Mutating a minibinder against a Nocardioides pyridoxamine 5'-phosphate oxidase

The binder covers a surface of Nocardioides pyridoxamine 5'-phosphate oxidase where nonpolar side chains near the N-terminus lie alongside a helical stretch bearing leucine, tryptophan and arginines. Nothing here is measured in a lab: structures and outcomes alike are computed.

Target sequence: MTSFWLFATGDPADRVEPMGTPVRVIALPDGRLGFATRWSGELCRRIGDGTTVTLQPPTGPADLVTGTATVARSGRWYDEVRGRLRSTGGPLDRWRLRRTDAVVLVEPAQPSIDRT

Starting binder, 94 residues: EFEIDSELHDFEEVEEKIKEVLKEMDFKILKEEKEEDDAELTLYGKVKGKNLYILLGFDDDFGGVESFKSPDVSEEDVEKFSKELEKRLKEKLQ

The binder meets this surface mainly with its third, fourth and fifth strands. Every mutation is in the binder, and each design is made from the running best, initially the starting sequence.

The first design is Y44->M + F62->L + K69->W + P71->I. Binder F62 packs on target P91, L92 and W95, and P71 on target T59 and G60, while Y44 and K69 graze target P18 and P58. The set likely makes a far looser binder, with no reliable pose. Shrinking F62 may uncover the nonpolar helical patch, but the four changes cannot be separated.

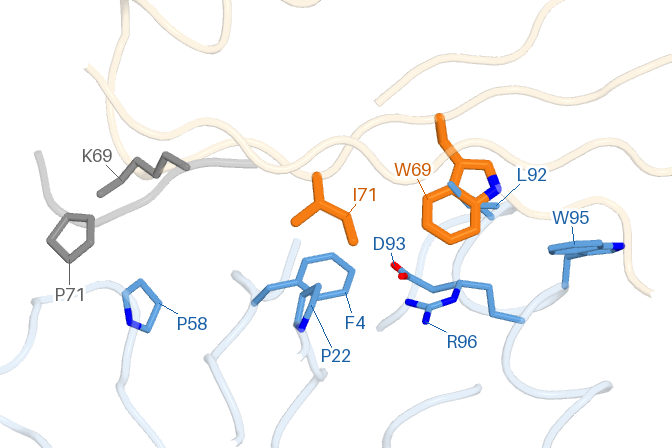
P71->I and K69->W laid onto the earlier pose near target P58, with old side chains gray, new ones orange and target residues blue. The close-ups each come from a single predicted structure, whose polar contacts are dashed; the text counts only contacts that most of the models share.

In E1->W + G57->K, binder E1 has no steady contact, and G57, on the fourth strand, just reaches target L92 and W95. Swap these in and the binder is predicted to end up much weaker, without a settled pose. A long, charged lysine may fit poorly where glycine leaves room for those nonpolar residues.

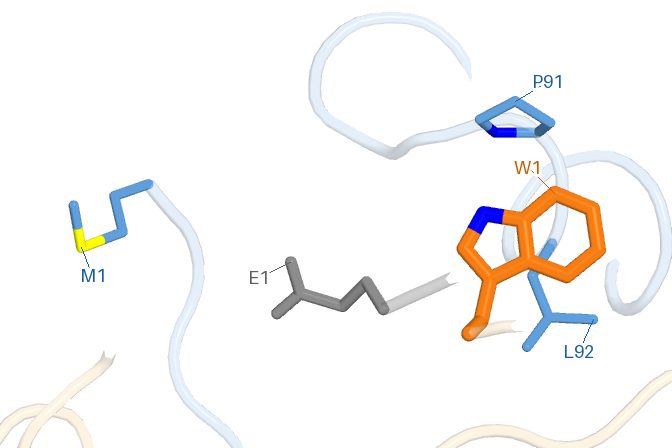
E1->W with target M1, P91 and L92.

G57->H + F68->M changes the same glycine and a fifth-strand ring that packs on target F4 and P22. This variant behaves in the model as a badly compromised binder, and its placement is uncertain. Crowding at 57 is again plausible, though the methionine's share is unknown.

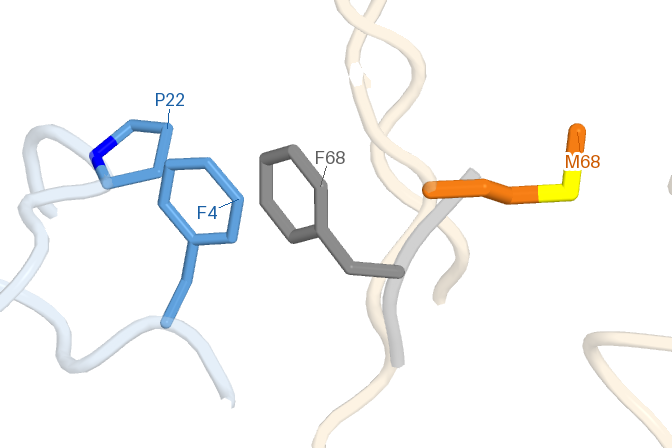
F68->M laid onto the earlier pose beside target F4 and P22.

The binder is next altered by E1->L + D38->S + A39->L + E40->K. Its E1 and D38 make no steady contact and A39 brushes target W95, but E40 packs on W95 and forms salt bridges with target R96 and R99. The predicted grip is greatly loosened, leaving no trustworthy pose. Putting a positive charge against two arginines is the likeliest cause.

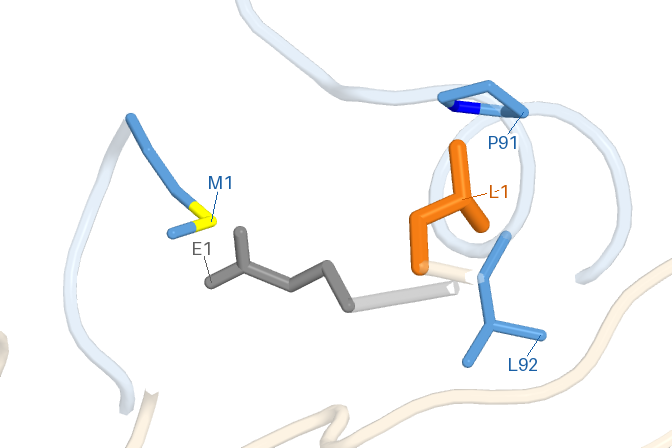
E1->L laid onto the earlier pose near target M1, P91 and L92.

F58->P + K69->E replaces two marginal contacts, binder F58 with target W95 and binder K69 with target P58. Versus the running best, this is probably much the weaker binder, and it finds no convincing pose. Proline lacks the backbone NH used in strand pairing, so it may disturb the binder's own sheet.

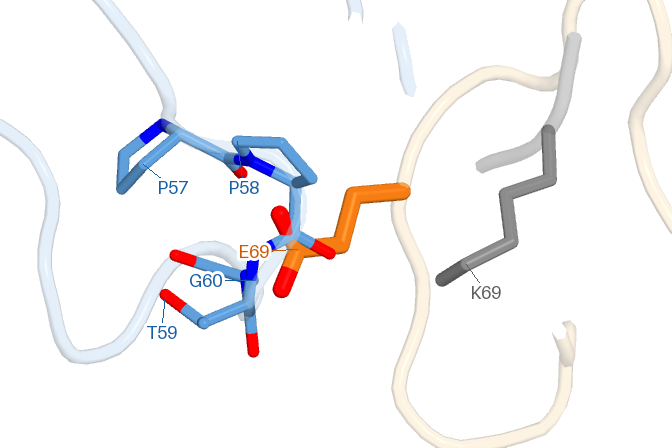
K69->E laid onto the earlier pose beside target P58 and T59.

L55->F + D59->I alters two fourth-strand residues. Binder L55 packs on target L92 and R96, and D59 both packs on and hydrogen-bonds to target W95. The pair likely makes binding far looser, with no dependable pose. Isoleucine cannot supply that side-chain hydrogen bond, and phenylalanine may fit the leucine's space poorly.

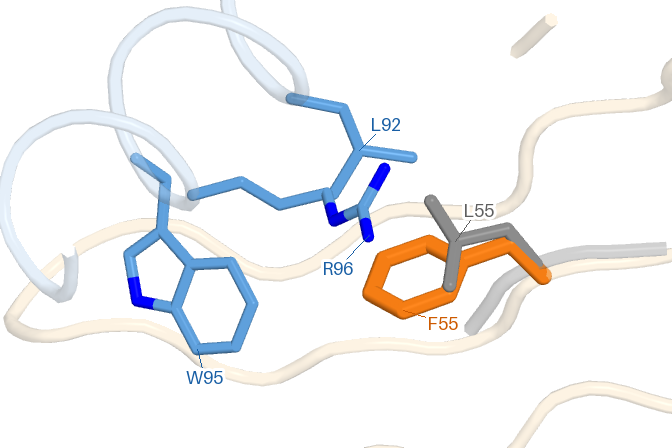
L55->F laid onto the earlier pose among target L92, W95 and R96.

In D26->G + V65->I + E75->K + Q94->R, binder V65 grazes target L92, E75 grazes target S3, and the other two have no steady partner. With these swapped in, the design is expected to bind about like the running best, which stays. I65 still only grazes L92 and the rest make no lasting contact, so these positions seem peripheral.

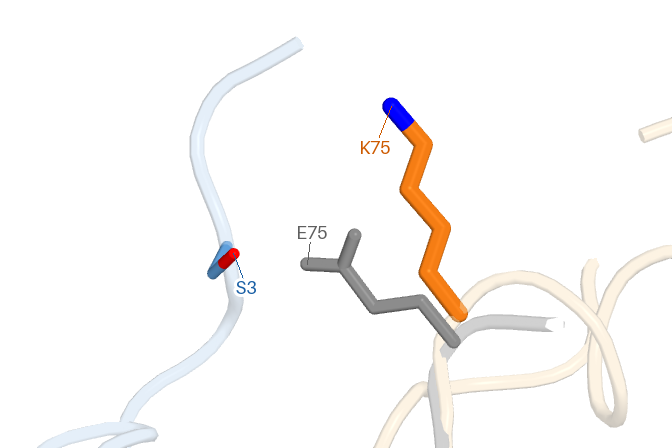
E75->K near target S3.

L55->R + V65->I + E66->A + S70->A revisits the leucine against target L92 and R96, and the marginal V65. Binder E66 packs on target F4 and pairs with R24, though it lies near the like-charged D93; binder S70 has no steady contact. The variant behaves as a severely compromised binder in prediction, with no clear pose. Since I65 was tolerated before, I suspect an arginine facing target R96, the lost salt bridge, or both.

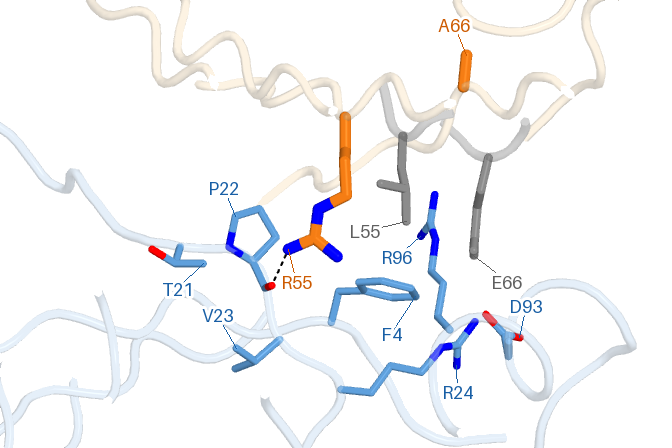
L55->R and E66->A with target F4, R24, D93 and R96.

L55->E + G57->F alters both binder residues lying by target L92, with L55 also against R96 and G57 near W95. The computed grip is sharply loosened and the pose is unresolved. Glutamate might complement the arginine, but it gives up nonpolar packing, and the ring at 57 may simply not fit.

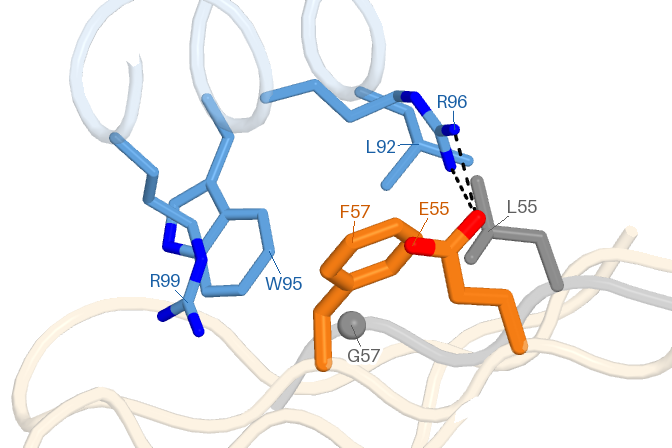
G57->F and L55->E with target L92, W95, R96 and R99.

E1->P + L55->W + G57->A + E75->D changes that same pair, plus the free E1 and the E75 that brushes target S3. This is probably a weaker binder than the running best, though it holds a pose. Binder W55 packs on target R96 but not L92, A57 packs on W95, P1 grazes L92, and D75 has no steady contact. Binder E66 gains a salt bridge to target R96, which apparently cannot offset the lost leucine packing. Alanine may be easier to accommodate at 57 than the larger residues.

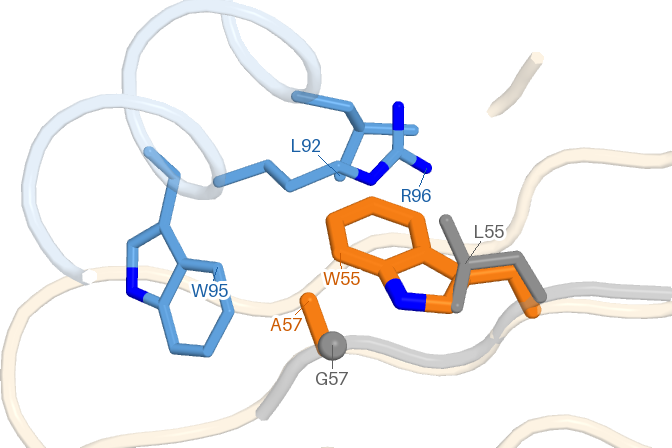
L55->W and G57->A against target L92, W95 and R96.

E1->Q + F62->M + E66->Q + E75->N takes in those two peripheral glutamates, the ring on target P91, L92 and W95, and the glutamate on target F4 and R24. It likely makes a looser binder, and the pose shifts. Binder M62 keeps all three partners, Q1 packs on target L92, and N75 grazes target M1. Binder Q66 now packs on target L92 and hydrogen-bonds to D93 and R96. Elsewhere, binder Y53 gains target M19 and D59 pairs with R99, while binder P71 leaves target T59. Losing the R24 salt bridge may let the binder slide, but the contacts give no clear verdict.

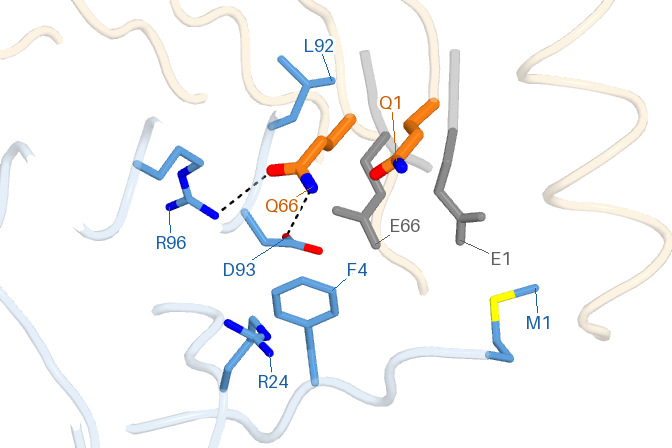
E66->Q and E1->Q with target F4, R24, L92, D93 and R96.

In D38->E + Y53->R, binder D38 has no steady partner, whereas Y53 packs on target L6 and P22 and hydrogen-bonds to the G20 backbone. Swap these in and predicted binding ends up weaker. E38 stays free, and R53 packs on target F4, L6 and P22 without the hydrogen bond. A flexible, charged chain is probably a poor substitute for a ring on this nonpolar patch.

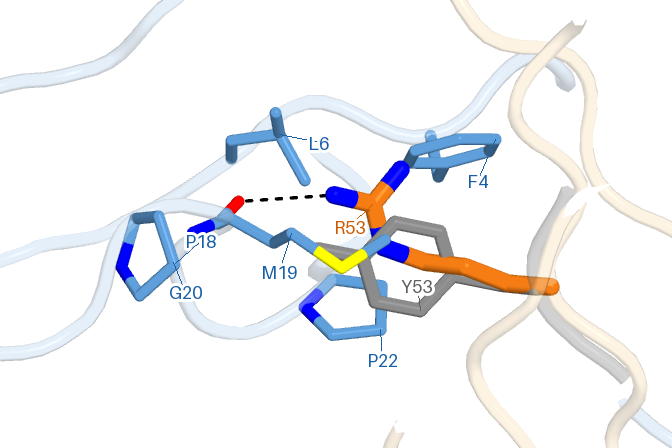
Y53->R among target F4, L6, G20 and P22.

E1->M + F58->L replaces the unengaged first residue and the ring that brushes target W95. The variant behaves as an improved binder in the model and becomes the running best. Binder M1 packs on target P91 and L92, while L58 still only brushes W95. Added nonpolar cover is a plausible reason, although neither mutation is isolated, and tryptophan and leucine at position 1 appeared in much poorer designs with other changes.

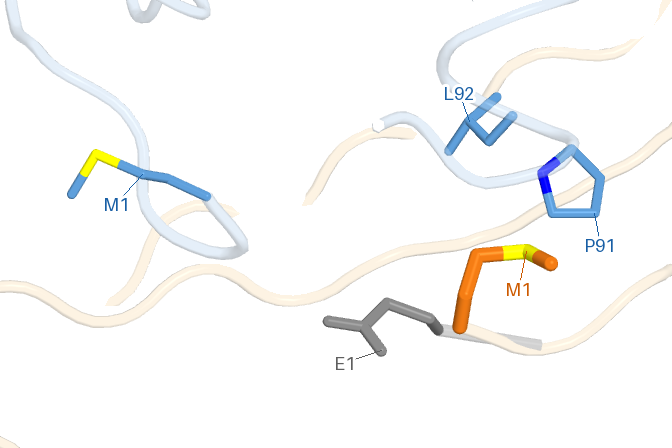
E1->M beside target M1, P91 and L92.

Next, E35->P + P71->S alters two binder loop residues, E35 paired with target R38 and P71 resting on target T59 and G60. The predicted grip is kept about as it was, and neither mutation is retained. Binder P35 packs on target R38, S71 hydrogen-bonds to target E17 through backbone and side chain, and binder T42 loses target P22. Gains and losses may roughly cancel.

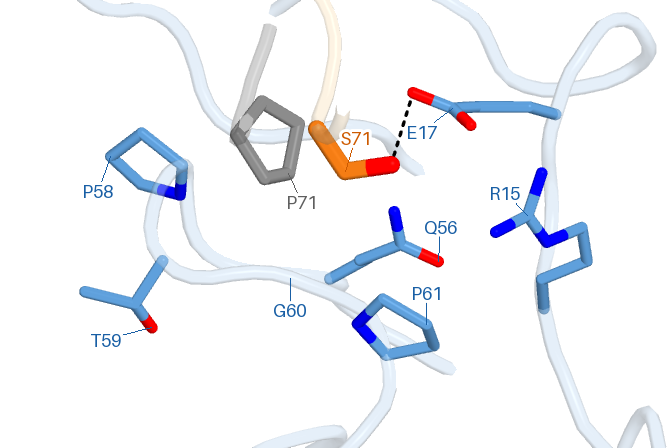
P71->S with target E17, P58, T59 and G60.

E3->T + L58->A changes two binder strand residues that only skim target P91 and W95, respectively. This is probably a far weaker binder than the running best, with no reliable pose. Such light contacts do not explain it. Given the proline result as well, position 58 may need a sizeable hydrophobic side chain to support the binder's fold.

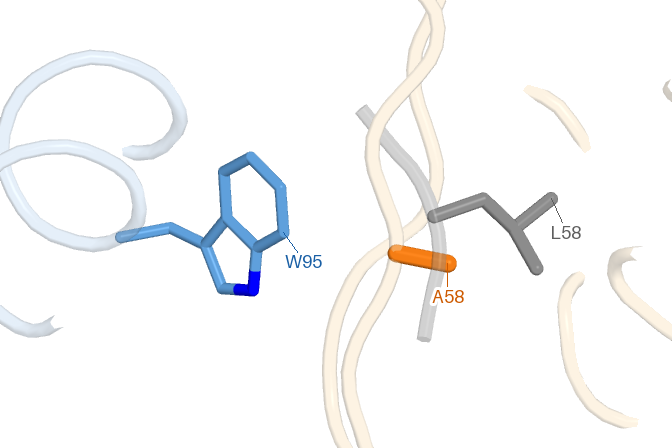
L58->A near target W95.

In Y44->H + L56->Y + S70->L + P71->S, binder Y44 now packs on target P18 and P71 on T59 and G60, while L56 and S70 lack steady contacts. The set likely makes a tighter binder, and all four carry forward. Binder L70 packs on target F4, L6 and P18, and S71 packs on T59 and makes a backbone hydrogen bond with P58. H44 only grazes target P18, and Y56 has no steady partner. Binder K69 and V78 pick up target T2, while A39 loses W95. Since S71 came earlier in a neutral design, L70 filling the nonpolar patch is my best guess.

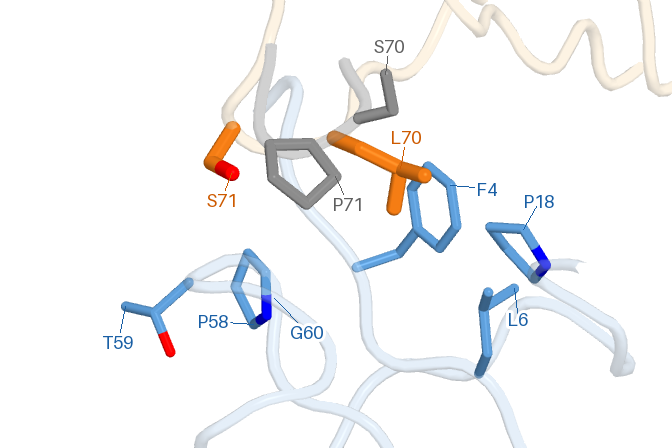
P71->S and S70->L with target F4, L6, P18, P58 and T59.

D38->N + F68->R changes a free loop residue and the ring that now packs on target T2, F4 and R24. Swap these in and the binder is predicted to end up stronger, so both are kept. N38 stays free, while R68 retains target F4 and forms a salt bridge with D93. Binder L41 and T42 gain hydrogen bonds to target R96, and S71 another to the P58 backbone. Binder E66 loses its target R24 bridge but also its closeness to D93, and K69 loses its bond to T2. Giving D93 an opposite charge in place of a like one probably helps.

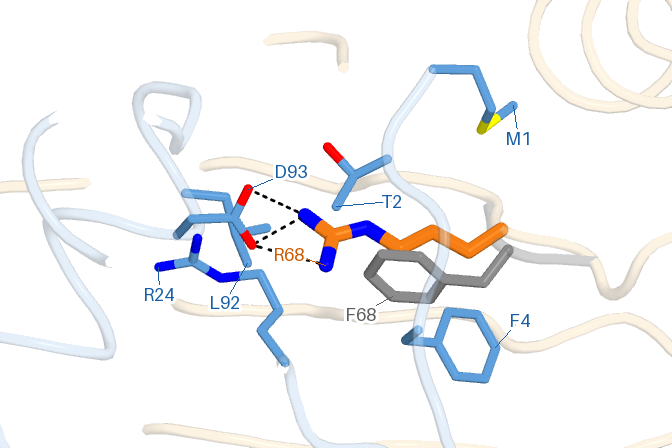
F68->R with target F4, R24 and D93.

That design is the overall best, with a confidently modelled interface and far better predicted binding than the start. It carries E1->M + D38->N + Y44->H + L56->Y + F58->L + F68->R + S70->L + P71->S.

Final sequence: MFEIDSELHDFEEVEEKIKEVLKEMDFKILKEEKEEDNAELTLHGKVKGKNLYILYGLDDDFGGVESRKLSDVSEEDVEKFSKELEKRLKEKLQ

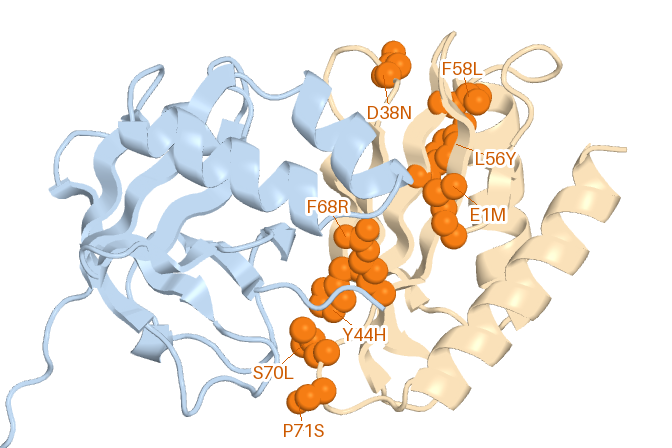
The final complex, target pale blue and binder pale orange, with side chains that differ from the start as orange spheres.

For this target, the predictions favor covering two nonpolar patches. Target P91, L92 and W95 take binder M1, L55 and F62 between them, with D59 hydrogen-bonding to W95. Target F4, L6, P18 and P22 take an aromatic Y53 and an aliphatic L70, and next to these binder S71 hydrogen-bonds to the backbone of target P58.

Around the patches, the predictions favor complementary charge. Binder E35, E36, D37 and E40 meet target R38, R45, R96 and R99, while binder K46 pairs with target E17 and R68 with D93. They disfavor a positive charge at binder 40, replacing L55 or Y53, enlarging G57, and proline or alanine at 58. Every design combines mutations, so these preferences remain inferences.